# Shaping a minibinder's interface with a Thiothrix HPt domain protein

The target is an HPt domain-containing protein from Thiothrix. Its binding site is a largely helical surface where aromatic and aliphatic side chains lie among acidic and basic ones.

Target sequence, possibly one domain of the full protein: MEYKITLALDTLIADLGEEEAVDFVRFALPRLNERRELLHTLLDQGDWKAAASLAHKTLSSVRVYDDGSLEAALLTVERQAVAEISQAAFQQDLQDTFKRVLARVEAWLGTIERNRLNSP

Starting binder, a 64-residue minibinder that meets the site with two helices: SRRARIARTREFEALIRRGIAKFKVRLKQVSSGDVKKTVRNIISALKGVLAFEQEALAADLAAL

Predicted starting complex, target first:
Amino acid sequence: MEYKITLALDTLIADLGEEEAVDFVRFALPRLNERRELLHTLLDQGDWKAAASLAHKTLSSVRVYDDGSLEAALLTVERQAVAEISQAAFQQDLQDTFKRVLARVEAWLGTIERNRLNSP
Amino acid sequence: SRRARIARTREFEALIRRGIAKFKVRLKQVSSGDVKKTVRNIISALKGVLAFEQEALAADLAAL
């Protein structure tokens, strides 16, 4: 089981502590989900320039959470490769991948919070 | 509310800045090239998160 996102989160815990790492993820998750939704909307609307700008910003920050699965798709959007990024299949694959990354981080947060609640 | 969101963003910025500072200290302590690259990538990503929060804060402050 290779956990690039888990390794990054483990490193975050080591340097911030578990409590602050949980706070970081609690702040970050709604922002990251907003980016997912906005990116989907921009691609659906054909706003390639705005989508590329958002992809660029997302690439710079996503390494905390992503195991590399989003990188190629985000680079394709950043390049404004319209033939690819205009396709419904591409947009759905990107959406699904983004949701998978978010779900993994949410599961990690849920496990940590359950452990904290069960600790006297 | 907009003021509550501003306060949360300032809290998150402070947390991100503390994280960046801690990772910069760790970068000086690490001797392995592979580990240095990982720590540099984390610092870079945290700076990206910070930049996005700064944009959100500026937009919220402009709307007060």
């Amino acid at each position: 089981m290779e956990y690039k996102i888990t390794l990054a989160l483990d490193t975050l815990i080591a340097d911030l502590g578990e409590e602050e790492a949980v706070d970081f993820v609690r702040f970050a998750l709604p922002r990251l989900n907003e980016r997912r939704e906005l990116l989907h909307t921009l691609l659906d609307q054909g706003d390639w320039k705005a989508a590329a700008s958002l992809a660029h910003k997302t690439l710079s920050s996503v390494r905390v959470y992503d195991d590399g699965s989003l990188e190629a798709a985000l680079l394709t959007v950043e390049r404004q490769a319209v033939a690819e990024i205009s396709q419904a299949a591409f947009q759905q694959d990107l959406q699904d991948t983004f949701k998978r990354v978010l779900a993994r981080v949410e599961a990690w947060l849920g496990t940590i919070e359950r452990n904290r609640l069960n600790s006297p | 509310s907009r003021r509550a969101r501003i306060a949360r963003t300032r809290e998150f910025e402070a947390l991100i800045r503390r994280g960046i500072a801690k990772f910069k200290v760790r970068l000086k302590q690490v001797s392995s090239g592979d580990v240095k690259k990982t720590v540099r990538n984390i610092i870079s990503a945290l700076k990206g998160v910070l930049a996005f929060e700064q944009e959100a804060l500026a937009a919220d402050l402009a709307a007060l």

None of these binders has been made or tested, so structures and binding effects alike are predictions. Each variant is built on, and compared with, the best design so far, called the parent. All changes are in the binder.

## The helical faces and their charged borders

Relative to the starting parent, Ser44Ala + Val49Leu + Glu55Leu is predicted to weaken the interaction. In the parent, Ser44 only grazes the target, Val49 rests against target Phe24 and Ser61, and Glu55 forms a salt bridge with target Lys57. The variant cannot be placed reliably, but leucine cannot keep that charge pair, and extra bulk at position 49 may fit poorly.

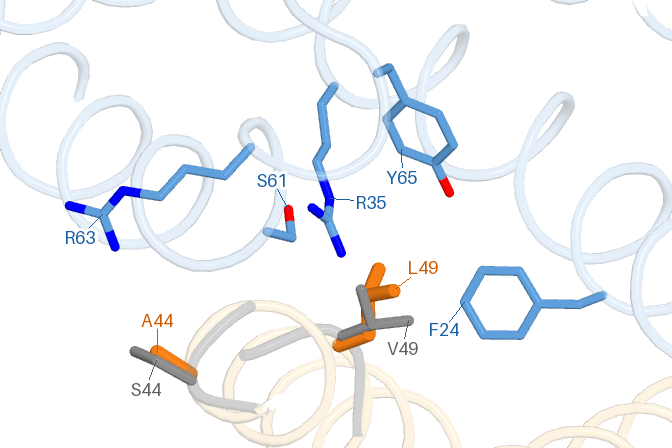
Val49Leu and Ser44Ala with target Phe24, Arg35, Ser61, Arg63 and Tyr65, showing old side chains in gray, new ones in orange and target residues in blue. Only one of the repeated predictions is pictured each time, with dashes for its possible hydrogen bonds; the description keeps to bonds found in a majority of the models.

Phe12Arg + Glu55Gly probably impairs binding in the model. The binder's Phe12 lies against target Phe24, Phe27 and Ala28, a nonpolar patch ill suited to arginine. Glycine gives up the bridge to target Lys57 and tends to loosen helices. With no dependable structure for the variant, either change could be responsible.

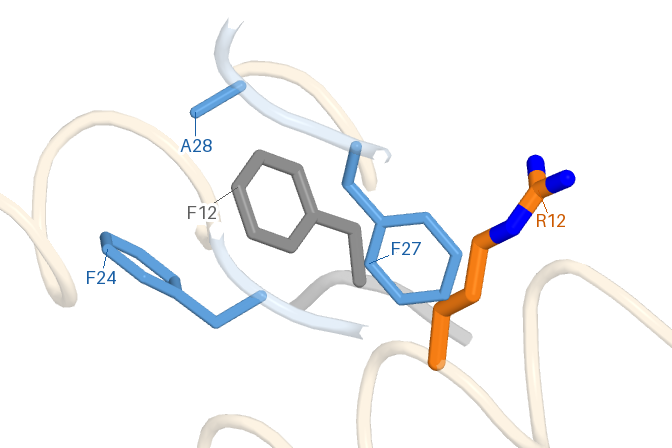
Phe12Arg with target Phe24, Phe27 and Ala28.

Applied to the parent, Arg8Ala + Phe12Leu + Arg26Gln is computed to disfavor binding strongly. The parent's Arg8 leans on target Phe27, Phe12 covers the nonpolar patch, and Arg26 pairs with target Asp15. The new contacts are uncertain, but smaller side chains would plausibly cover less of the patch, and glutamine offers the aspartate no positive charge.

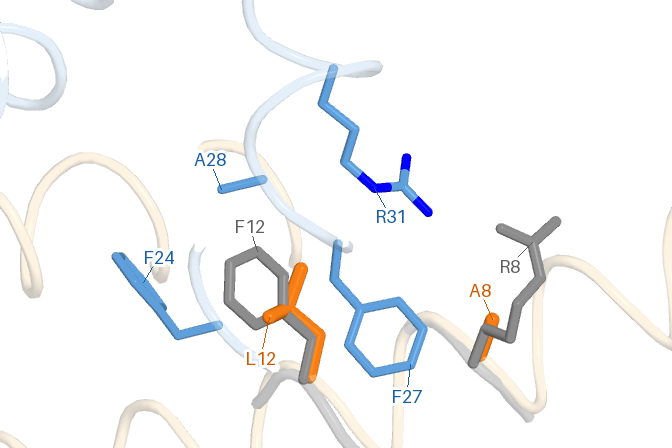
Phe12Leu and Arg8Ala with target Phe24, Phe27, Ala28 and Arg31.

For Lys22Trp + Glu53Asp, the predicted result is a large loss in binding. Binder Lys22 normally hydrogen-bonds to the backbone of target Asp15, touches target Leu16 and pairs with target Glu20, while binder Glu53 pairs with target Arg31. No trustworthy arrangement emerges for the variant. Bulky, neutral tryptophan cannot replace lysine's charge, and aspartate shortens the reach toward the arginine.

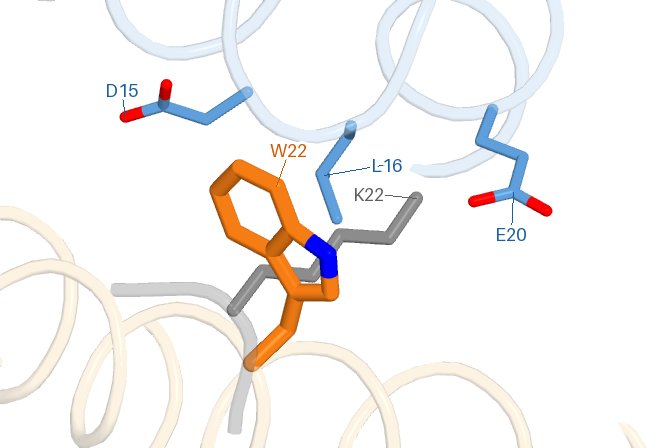
Lys22Trp with target Asp15, Leu16 and Glu20.

## The middle of helix 2

Following Glu11Gln + Leu46Phe, the target is expected to be bound better than by the parent. Position 11 touches target Phe27 both before and after. Leu46 reaches only target Phe24, whereas Phe46 also meets target Leu12, Leu16 and Val64. The larger ring plausibly fills a hydrophobic hollow more completely, though its effect is not isolated. Both changes carry forward.

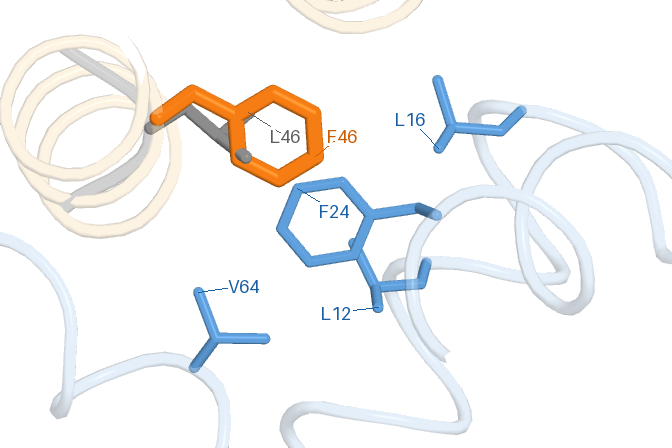
Leu46Phe with target Leu12, Leu16, Phe24 and Val64.

In the Ala45Asn + Phe52Asn variant, the binder's modelled hold is much stronger. Ala45 hardly reaches the target, but Asn45 settles against target Arg63. Phe52 lies against target Arg35, Leu54 and Lys57; Asn52 gives up the leucine contact and adds a hydrogen bond to that lysine's backbone. Small polar amides may suit this basic border, although contacts also shift elsewhere, with binder Lys22 now bonding to the backbone of target Leu16. This variant becomes the parent.

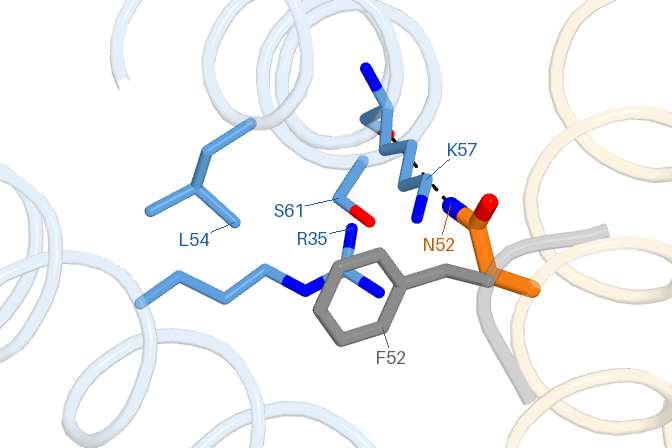
Phe52Asn with target Arg35, Leu54, Lys57 and Ser61.

Relative to the new parent, Arg5Asn + Asn45His makes the predicted interaction much weaker. Position 5 has no lasting target contact in either form. His45 leaves target Arg63 for target Phe24, Ser61, Val64 and Tyr65, hydrogen-bonding to the serine and tyrosine. The binder shifts, however, and helix 1 loses contacts with target Phe27 and Arg31. New local bonds may thus come at the expense of the overall fit.

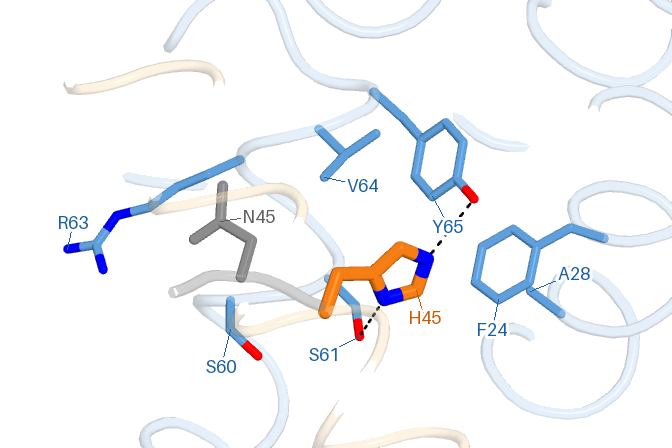
Asn45His with target Phe24, Ser61, Arg63, Val64 and Tyr65.

## Around target Asp15, Phe24 and Arg31

Ile16His + Arg26Ala is predicted to impair binding severely. In the parent, Ile16 touches target Phe24 and Arg26 bridges to target Asp15. The variant's position is unresolved, but it puts a more polar group at a hydrophobic contact and removes a charge pair, both plausible costs.

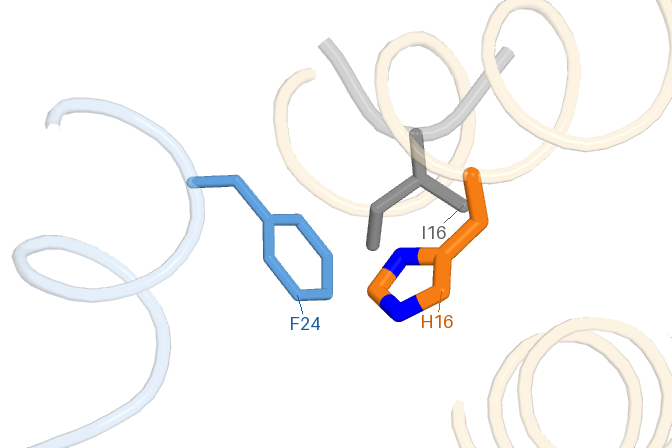
Ile16His with target Phe24.

Applied to the parent, Arg5Asn + Arg26His + Asn52Lys strongly disfavors modelled binding. The new contacts cannot be assigned with confidence. Histidine, shorter and mostly neutral, is probably a poor substitute for arginine opposite target Asp15. Lysine at position 52 may forfeit the backbone hydrogen bond while bringing positive charge near target Arg35 and Lys57.

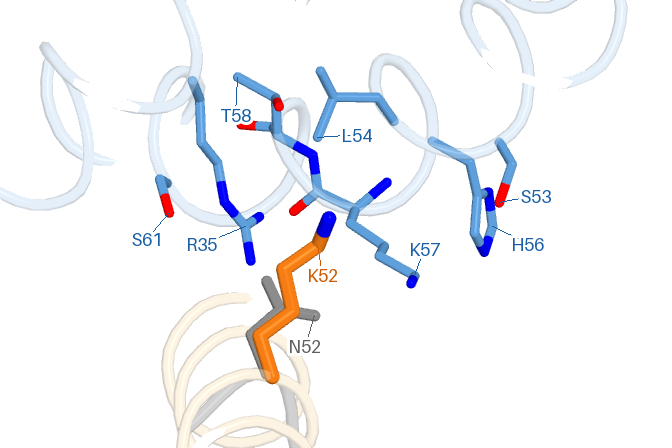
Asn52Lys, with the variant laid onto the parent's pose, beside target Arg35, Leu54, Lys57 and Ser61.

For Asn45Gln + Glu53Tyr, the computed result is a large loss relative to the parent. Glutamine lengthens the side chain that meets target Arg63, and tyrosine removes the charge that pairs with target Arg31. Either could disturb the fit, and there is no reliable complex to distinguish them.

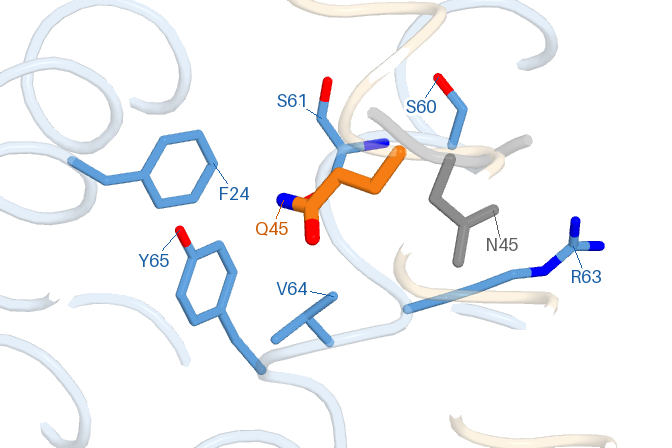
Asn45Gln with target Phe24, Ser60, Ser61, Arg63, Val64 and Tyr65.

Following Phe12Leu + Glu53Asp, the target is expected to be bound far worse. Both changes look conservative, yet the variant finds no convincing placement. The parent's fit may depend on a broad ring against target Phe24, Phe27 and Ala28, on glutamate's reach toward target Arg31, or on both.

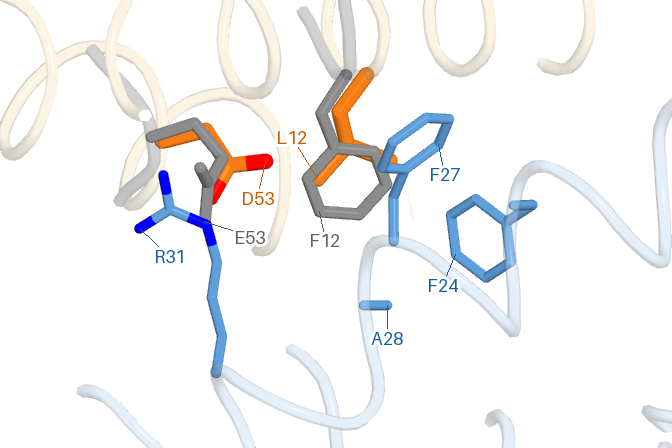
Phe12Leu and Glu53Asp with target Phe24, Phe27, Ala28 and Arg31.

In the Arg18Gln + Phe46Met variant, the predicted hold is much weaker. Arg18 pairs with target Glu20, whereas Gln18 finds no stable partner. Met46 keeps the contact with target Phe24 but loses target Leu12 and Leu16. This fits the idea that position 46 needs a space-filling ring, though the lost salt bridge may also matter.

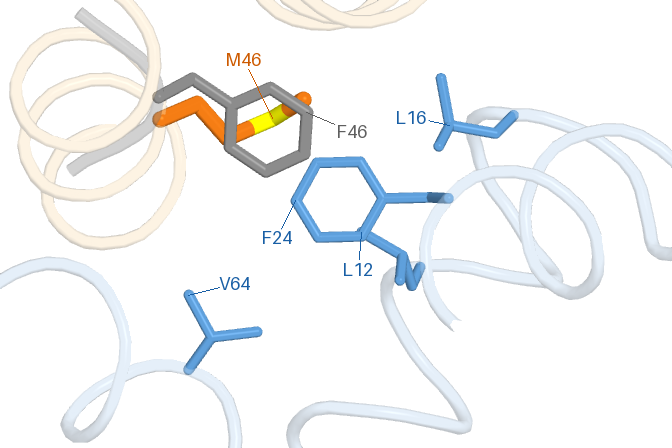
Phe46Met with target Leu12, Leu16, Phe24 and Val64.

Relative to the parent, Arg26Ile + Glu53Asp greatly weakens the computed interaction. Ile26 merely brushes target Asp15, where arginine forms a salt bridge, and binder Ile16 loses touch with target Phe24. Asp53 still pairs with target Arg31. The lost contacts offer the more visible explanation, but the shorter acid may carry its own cost.

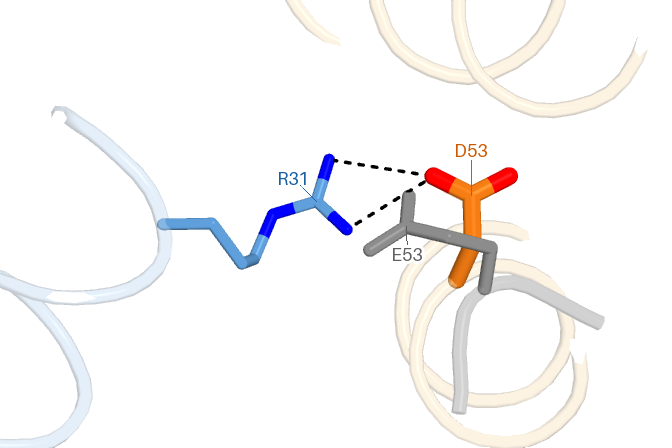
Glu53Asp with target Arg31.

Arg18Ser + Val49Asn is expected to impair binding sharply. Serine drops the bridge to target Glu20, and position 49 moves from target Ser60 and Ser61 to target Phe24, setting a polar amide against a nonpolar ring. Binder Lys22 also loses target Leu16. Fresh contacts with target Thr11 and Leu12 apparently do not compensate.

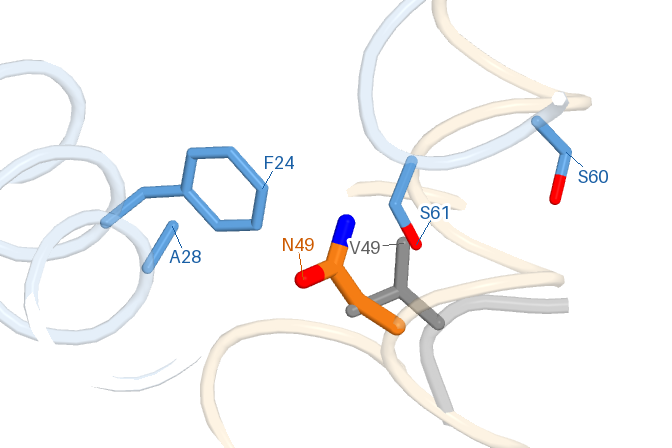
Val49Asn with target Phe24, Ala28, Ser60 and Ser61.

Applied to the parent, Thr9Glu + Phe12Met + Lys22Met heavily disfavors predicted binding. Position 9 trades its hydrogen bond to target Arg31 for a salt bridge and gains target Phe27. However, Met12 no longer reaches target Ala28, and Met22 touches target Asp15 without lysine's bonds to target Leu16 and Glu20. These losses may outweigh the new charge pair.

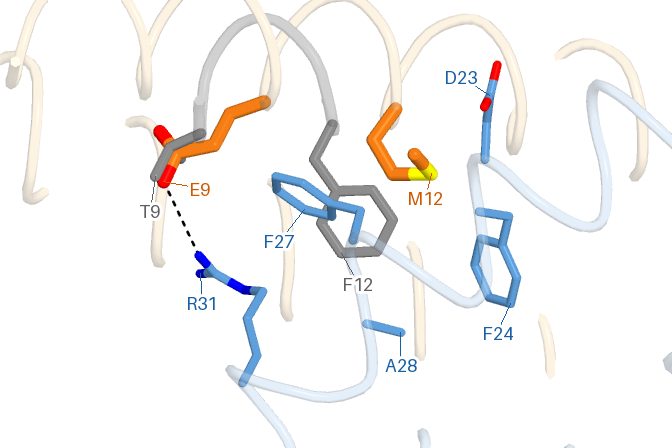
Phe12Met and Thr9Glu with target Asp23, Phe24, Phe27, Ala28 and Arg31.

## The surface facing target Thr11 to Leu16

For Gln11Glu + Val35His + Ile42Tyr, the predicted result is a gain in binding over the parent. Position 11 returns to glutamate and still touches target Phe27. Val35 has no regular partner, but His35 hydrogen-bonds to target Asp15. Ile42 only skims that aspartate, whereas Tyr42 lies along target Thr11, Leu12 and Asp15 and hydrogen-bonds to the leucine's backbone. Rings bearing polar groups seem to suit this partly polar surface. All three changes carry forward together.

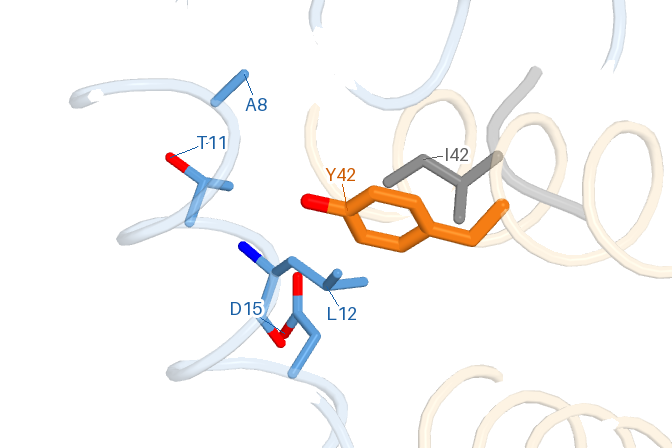
Ile42Tyr with target Ala8, Thr11, Leu12 and Asp15.

Following Phe23Met + Val39Asn, the target is expected to be bound worse than by this parent. Phe23 spans target Leu12, Asp15 and Leu16, while Met23 retains only the last. Position 39 scarcely meets target Asp15 either way. Binder His35 and Tyr42 also lose their hydrogen bonds, suggesting that the Phe23 ring may help position them. The parent is retained.

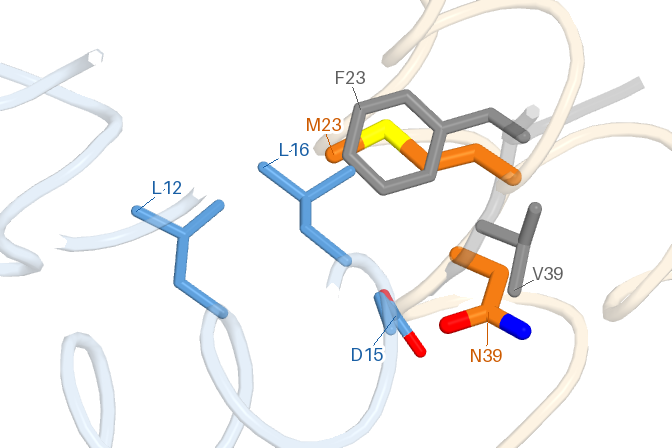
Phe23Met and Val39Asn with target Leu12, Asp15 and Leu16.

## The interface as a whole

The best design in the series differs from the start by Val35His + Ile42Tyr + Ala45Asn + Leu46Phe + Phe52Asn. It is predicted to bind far better than the start, and its interface is modelled with confidence.

Final sequence: SRRARIARTREFEALIRRGIAKFKVRLKQVSSGDHKKTVRNYISNFKGVLANEQEALAADLAAL

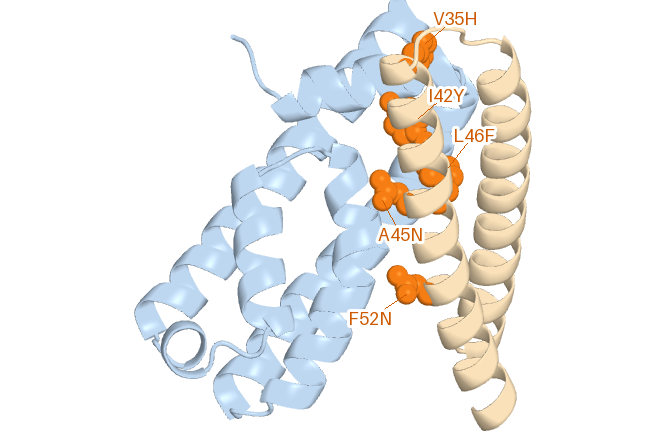
The final complex, with the target in pale blue, the binder in pale orange and side chains that differ from the start as orange spheres.

The predictions favor an aromatic core, with binder Phe12 against target Phe24, Phe27 and Ala28, and binder Phe23 and Phe46 against target Leu12 and Leu16. Nonpolar Ile16 and Val49 in the binder add to the cover on target Phe24. Around this core, they favor hydrogen-bonding rings at binder positions 35 and 42, and compact asparagines at 45 and 52, although Asn45 has no steady contact in the final complex.

They also favor keeping the charge pairs: binder Lys22, Arg26, Glu53 and Glu55 opposite target Glu20, Asp15, Arg31 and Lys57, respectively.

The changes to avoid are leucine or methionine in place of the core rings, polar groups at 16 or 49, larger side chains at 45, positive charge at 52, and neutralized or shortened salt-bridge partners. Because every variant combines changes, each of these preferences is an inference from the series as a whole.